Designing a nanobody against HypA

The starting design is a nanobody (VHH) that sits along a helix of the bacterial hydrogenase maturation factor HypA and reaches a neighbouring strand with its CDR3 loop. All structures and binding outcomes here come from computer models of the complex, not from measurements.

Target sequence: MICKPSVKAMHEVSIAHSIIQTVLDEKKKNNWAGIRAIGLKIGALSGILPDALAFGFDALKKDTPLESCHLEIEETPVVARCRACAHRFEVEELTFTCPRCASTSLDVEQGQEMLIAYMEVDEIKDTTHDP

Starting binder sequence: QVQLQESGGGLVQAGDSLRLSCAASGRTIRIMVMGWFRQAPGKEREFVAASAVGTYYADSVKGRFTISRNNAKNTVYLQMNSLKPEDTAVYYCVAEGLSYDPDTGLLDFSEYWGQGTQVTVSS

In silico complex, binder last:
Amino acid sequence: MICKPSVKAMHEVSIAHSIIQTVLDEKKKNNWAGIRAIGLKIGALSGILPDALAFGFDALKKDTPLESCHLEIEETPVVARCRACAHRFEVEELTFTCPRCASTSLDVEQGQEMLIAYMEVDEIKDTTHDP
Amino acid sequence: QVQLQESGGGLVQAGDSLRLSCAASGRTIRIMVMGWFRQAPGKEREFVAASAVGTYYADSVKGRFTISRNNAKNTVYLQMNSLKPEDTAVYYCVAEGLSYDPDTGLLDFSEYWGQGTQVTVSS
Repeated sequence: MICKPSVKAMHEVSIAHSIIQTVLDEKKKNNWAGIRAIGLKIGALSGILPDALAFGFDALKKDTPLESCHLEIEETPVVARCRACAHRFEVEELTFTCPRCASTSLDVEQGQEMLIAYMEVDEIKDTTHDP
Repeated sequence: QVQLQESGGGLVQAGDSLRLSCAASGRTIRIMVMGWFRQAPGKEREFVAASAVGTYYADSVKGRFTISRNNAKNTVYLQMNSLKPEDTAVYYCVAEGLSYDPDTGLLDFSEYWGQGTQVTVSS
């Protein structure tokens, strides 16, 4: 990560902008009439704040074909496995200590990712029947 | 991979104008956030300007600098007017963007930097 603290707000805004453009490209490729919702999975260790992303998305979608679209965000938990005792657990409150043996030697197995899990779309309507 | 090449730097006098260019290759910049940072000798790198849905500027350059882009030429520009000795720095072009894989849904955030171009403003 090379974002400085003074540009942190730009991070979520730039991601929201890129998601909007990516989804609009997919809309064009697939010739969809519209997109009602975008499902995101965002890892708790991704460095992305879901509320800030949603706020940026809502601000940036205005005056685009996505104005009526909303984000549906699921934050995925951090899952780690202890190297010392092999216990697999969800890391709570970012406490990176094995609850079984107190080791801090852990492998993070989940929680760093971001993905578009789904898009809810409208198909092209029949325009030949409505005046 | 995106490669960024800055140009247009040089030595000018206070009050002059310069236009920096940043040519991108490897990937279109259309959906990317493009920006400029600068670093003066002995100082930390600082934000100058960004182009996303809108444009954003550091307070120290508002009203004097203008960022723009030409997506067809895959190039971003920084027009710098009313230059001051305090603007002396190496100016870096930055590209930030997400890669999307429609088969997996995966989004991958990437940040790319140019090598920089020197701007020197003498009094």

Residues are numbered sequentially along each chain, not by an antibody scheme. In CDR1, R30 forms a salt bridge with target D25, while I31 and V33 lie against the helix. CDR2 covers target M10, H17 and L60, and framework residues F37 and F47 touch target V7. In CDR3, the backbones of G105 and L107 hydrogen-bond to target I116 and M114 in the strand. Each trial mutates the incumbent, the best binder so far.

1. Q: What does A52N do in CDR2? A: Predicted affinity is essentially unchanged, and the incumbent stays. Alanine packs against target H17, whereas asparagine hydrogen-bonds to target S14. The new polar contact may simply offset the lost packing.

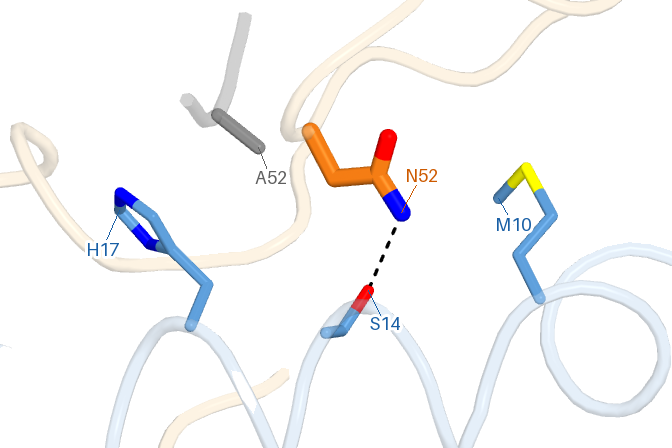
A52N is shown near target M10, S14 and H17, with the old side chain gray, the new one orange and target residues blue. In every panel, a dashed line is a polar contact in that particular model; a bond that most other predictions lack is treated as absent in the text.

2. Q: How does Y56F in CDR2 fare alongside L106F, L107I and E111F in CDR3? A: The variant is expected to be a weaker binder and is dropped. In the incumbent, Y56 rests on target M10, L106 grazes the strand, L107 nestles among target I19, M114, L115 and I116, and E111 has no lasting contact. The variant cannot be placed reliably. Isoleucine branches close to the backbone and might disturb the strand pairing at 107, but no mutation is tested alone here.

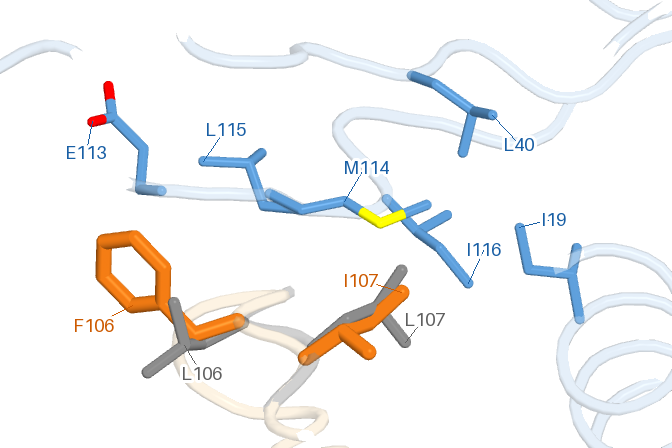
L107I and L106F are shown with target I19, L40 and E113 to I116.

3. Q: What follows from R30Y in CDR1 with Y100F in CDR3? A: Predicted affinity falls, so neither is kept. Tyrosine cannot reproduce the salt bridge from R30 to target D25. Phenylalanine removes the hydroxyl from a ring that lies against target T22, E26 and I116. Either loss could matter, and the variant's position is too uncertain to tell.

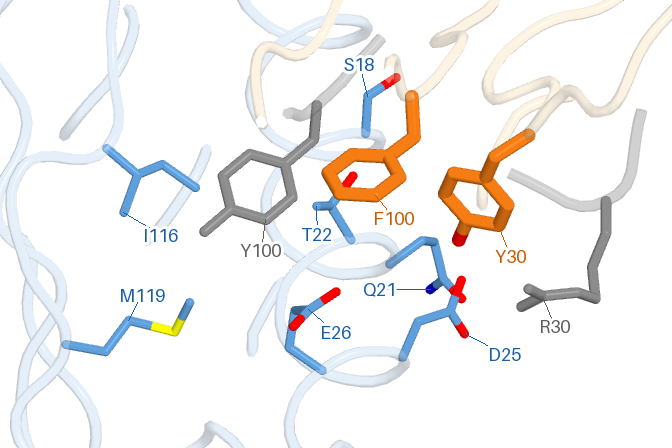
Y100F and R30Y are overlaid on the earlier pose, near target Q21, T22, D25, E26 and I116.

4. Q: What is the effect of E111Y alone in CDR3? A: The predicted effect is negative, and the incumbent stands. E111 has no steady partner on the target, yet swapping its charge for an aromatic ring leaves the model without a dependable binding arrangement. The contacts do not explain this.

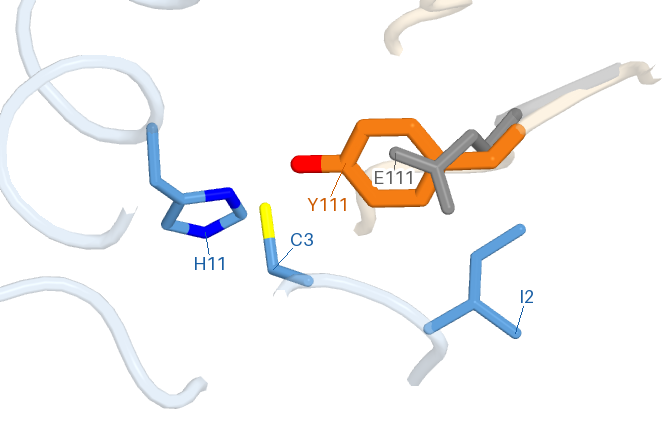
E111Y is overlaid on the earlier pose beside target I2, C3 and H11.

5. Q: What happens with G105M in CDR3? A: It scores below the incumbent and is set aside. G105 makes a backbone hydrogen bond with target I116, while the methionine variant has no well-defined placement. Glycine can adopt backbone angles that other residues resist, and the loop may need that freedom to meet the strand.

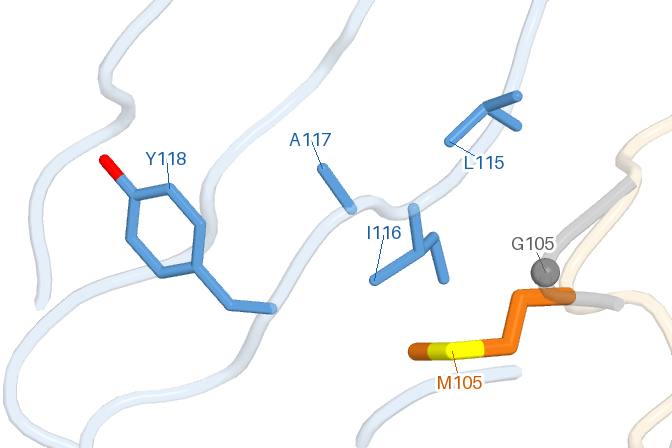
G105M is shown beside target L115, I116, A117 and Y118.

6. Q: And G105L at the same position? A: Predicted affinity falls again, so glycine stays. With leucine, the model cannot settle on a complex, and the bond to target I116 cannot be confirmed. A similar result from flexible and branched side chains suggests that this position has little room or needs glycine's backbone shape.

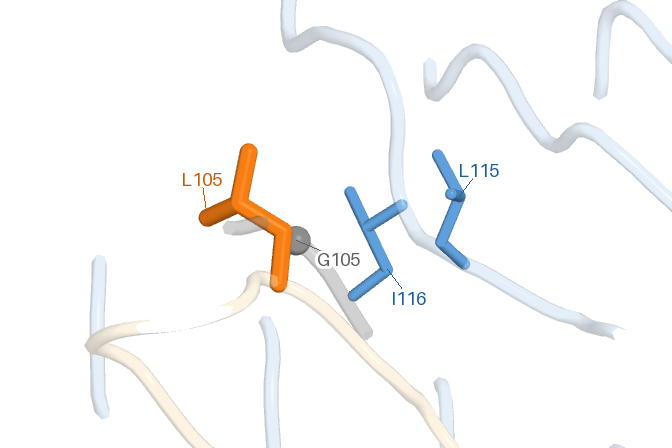
G105L is shown next to target L115 and I116.

7. Q: What comes of V33I in CDR1 with L98F, Y100L and F109N in CDR3? A: A weaker binder is expected, and the set is discarded. The original residues all pack on the helix: V33 on target S14, L98 on S18, Y100 on T22 and E26, and F109 on H11 and I15. The variant has no trustworthy fit. Crowding at 33 or 98 and lost hydrophobic cover at 100 or 109 are all possible causes.

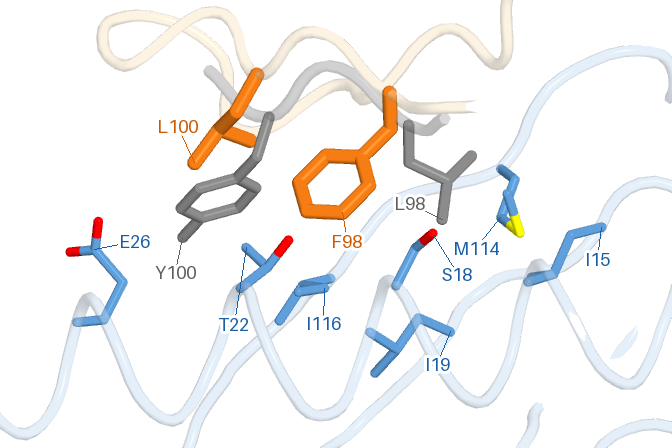
L98F and Y100L are overlaid on the earlier pose, near target I15, S18, T22, E26 and I116.

8. Q: How does the binder respond to Y56N in CDR2 and L107S in CDR3? A: The predicted effect is negative, leaving the incumbent in place. Small polar groups replace the ring on target M10 and the leucine between target I19 and the strand. Leaving those greasy surfaces uncovered is a plausible cost, though the model gives no reliable new contacts and cannot separate the mutations.

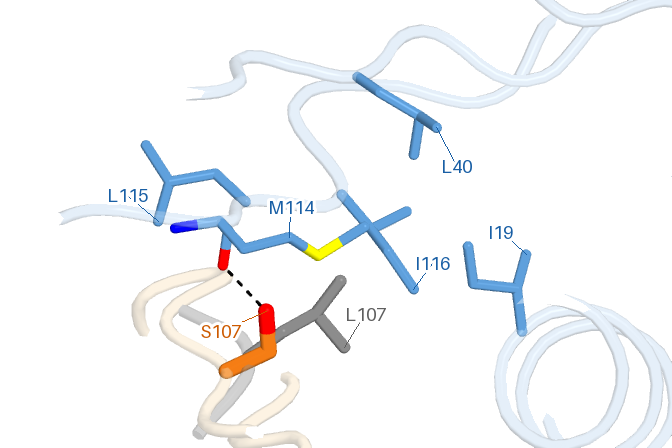
L107S is shown with target I19, L40, M114, L115 and I116.

9. Q: What about M32G, V53F, E96V and E111P, spread over the three CDRs? A: The variant scores below the incumbent and is not kept. Beforehand, M32 brushes target H17, V53 packs on target H17 and L60, E96 hydrogen-bonds to target S14, and E111 lacks a stable contact. Afterwards the docking is uncertain. Valine cannot make the side-chain bond at 96, phenylalanine may crowd 53, and glycine and proline may reshape the loops, so no single cause stands out.

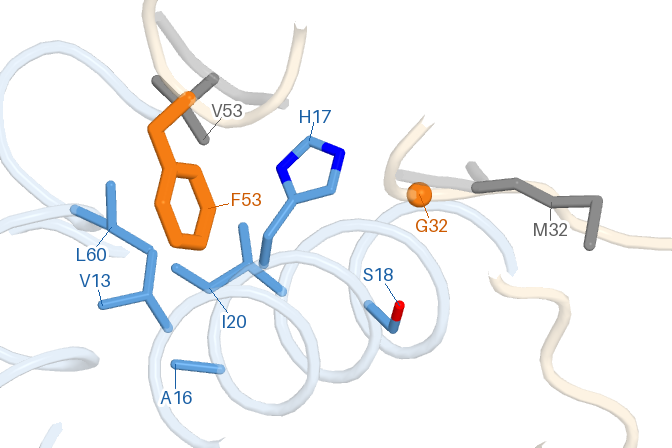
V53F and M32G are overlaid on the earlier pose, near target V13, H17, S18 and L60.

10. Q: What results from V33G in CDR1 and L98V in CDR3? A: Predicted affinity rises, and this pair defines the new incumbent. V33 packs on target S14, but glycine only skims target I2. V98 keeps leucine's contact with target S18. The binder shifts, bringing M32 against target H17, S18 and Q21, while I31 leaves target Q21, L107 leaves target L115 and F109 leaves target H11. Smaller side chains may let it sit more comfortably on the helix, though their shares are unknown.

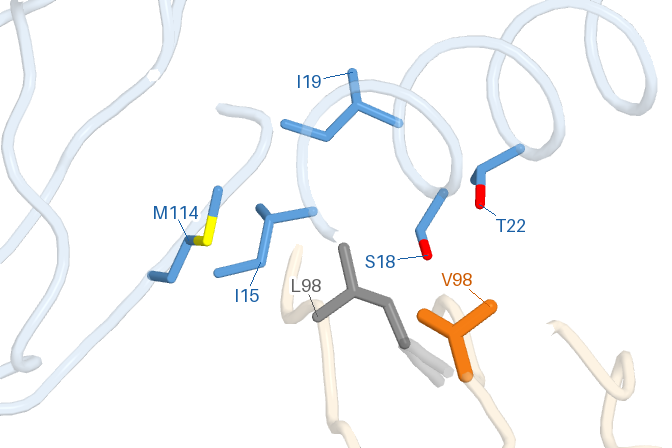
L98V is shown with target I15, S18, I19, T22 and M114.

11. Q: How do V94T, G105P, L106I and L107F fare together in CDR3? A: The variant is expected to be a much weaker binder and is dropped. In the incumbent, V94 touches target I2, L106 touches target L115, and G105 and L107 pair with the strand. No credible arrangement emerges for the variant. Proline restricts the backbone and lacks an amide hydrogen, making it a suspect given the other results at 105, but a bulkier ring at 107 could also clash.

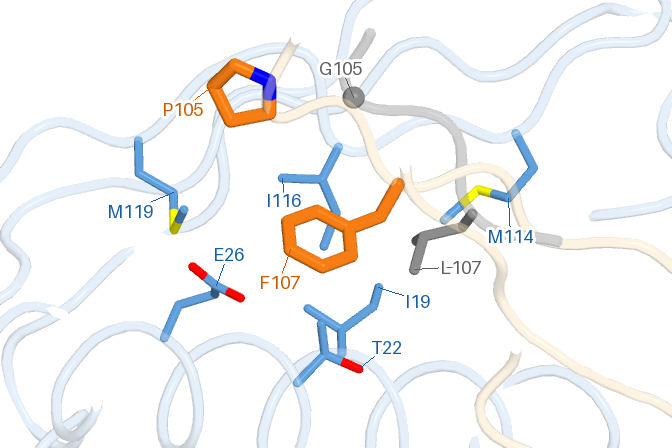
L107F and G105P are shown with target I19, T22, E26, M114, I116 and M119.

12. Q: What do T28S and I31T in CDR1, G54S in CDR2 and F109L in CDR3 do together? A: Predicted affinity rises sharply, and all are carried forward. Position 28 still has no steady contact, and S54 merely grazes target L60. Where I31 has come away, T31 packs on target Q21 and makes a backbone hydrogen bond to target S18. L109 keeps phenylalanine's contacts with target I15 and M114 but trades S18 for I48, which may suit a wholly hydrophobic side chain. The binder shifts again and M32 loses its packing, while R27 bonds to target S18, the R30 backbone bonds to target H17, and F37 meets target M10. The credit belongs to the group.

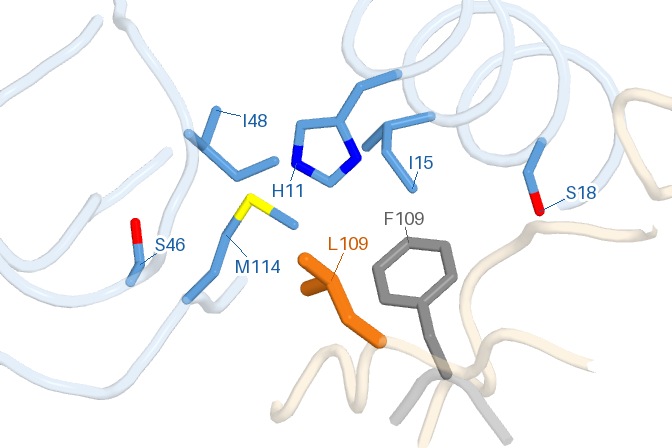
F109L is shown with target H11, I15, S18, S46, I48 and M114.

13. Q: What does Y56F do on its own in CDR2? A: It scores above the incumbent and replaces it. Tyrosine now packs on target V13, and phenylalanine adds target L60, probably because a ring without a hydroxyl suits this nonpolar patch. The V53 backbone gains a hydrogen bond to target H17, while R27 loses its bond to target S18 and V98 leaves target I19. Trial 2 included this mutation with others and in a different background, so it said little about Y56F itself.

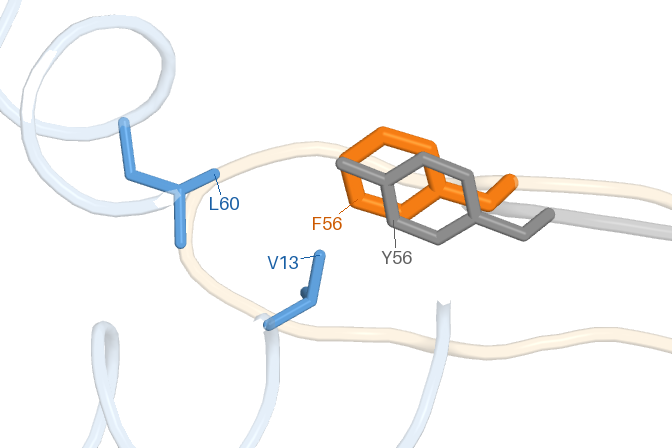
Y56F is shown against target V13 and L60.

14. Q: What is the effect of G33S in CDR1? A: Predicted affinity falls steeply, and glycine is retained. G33 only lightly contacts target M10, S14 and H17. Serine packs on and hydrogen-bonds to target S14, and E96 also gains a bond there. However, F47 loses target S6, V94 loses target M10 and E96 loses target I15. Even a small side chain seems to alter how the helix seats, at a cost the new bonds do not repay.

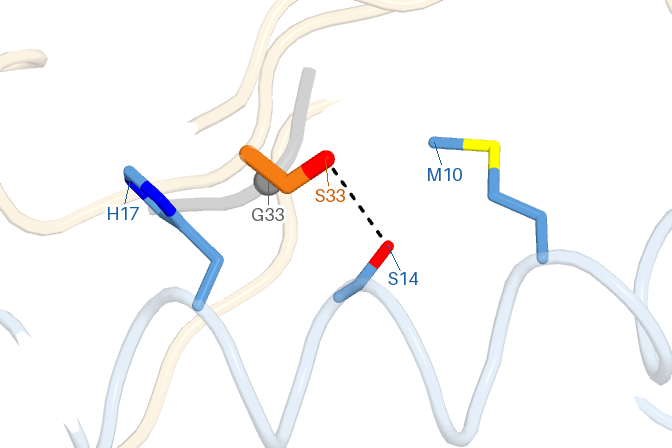
G33S is shown with target M10, S14 and H17.

15. Q: How do S28T, T31I, M32Y and G33V play out in CDR1? A: The predicted effect is negative, so the incumbent remains. Position 28 stays out of steady contact. Positions 31 and 32 keep their backbone bonds to target S18 and H17, but I31 loses target Q21. V33 presses on target V13, S14 and H17, and E96 bonds to target S14. Meanwhile F47, F56 and V94 lose target S6, V13 and M10, respectively. The resemblance to G33S suggests that filling position 33 contributes, although it is not isolated here.

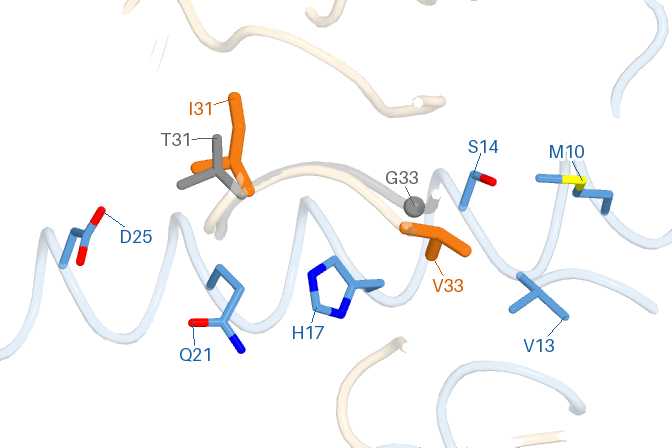
T31I and G33V are shown with target M10, V13, S14, H17, Q21 and D25.

The best design is the one from trial 13, which is expected to be a far stronger binder than the start and has a confidently modelled interface. It carries T28S, I31T, V33G, G54S, Y56F, L98V and F109L.

Final binder sequence: QVQLQESGGGLVQAGDSLRLSCAASGRSIRTMGMGWFRQAPGKEREFVAASAVSTFYADSVKGRFTISRNNAKNTVYLQMNSLKPEDTAVYYCVAEGVSYDPDTGLLDLSEYWGQGTQVTVSS

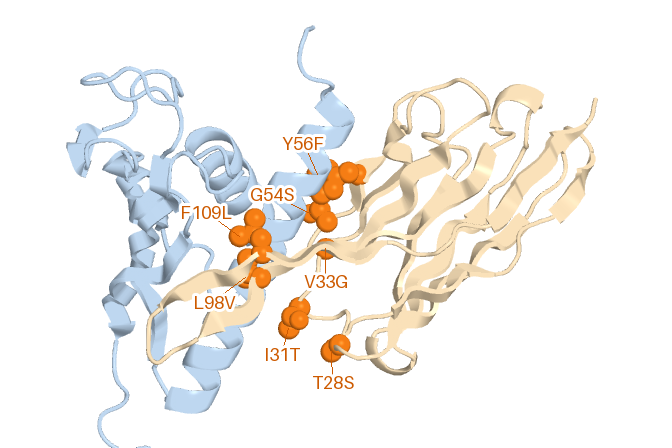
The final complex shows the target in pale blue and the binder in pale orange, with side chains that differ from the start as orange spheres.

The predictions favor a binder that lies close along the HypA helix and pairs with the strand. At the helix, they favor glycine at 33, alongside a compact V98 and backbone hydrogen bonds from binder positions 30 to 32, 53 and 98 to target H17 and S18. Nonpolar side chains cover the hydrophobic patches: F37, F47, A50 and V94 on target M10, F56 on target V13 and L60, and L109 on target I15, I48 and M114. At the strand, they favor glycine at 105, with L107 bonding through its backbone and packing toward target I19.

The best model also has R30 paired with target D25, E44 with target K4, E96 with target H11, and Y100 lying over target T22, E26 and I116, though none of these is tested alone. The predictions argue against side chains at 33 or 105 and against tyrosine at 111. They also caution against valuing an added hydrogen bond when it costs packing elsewhere.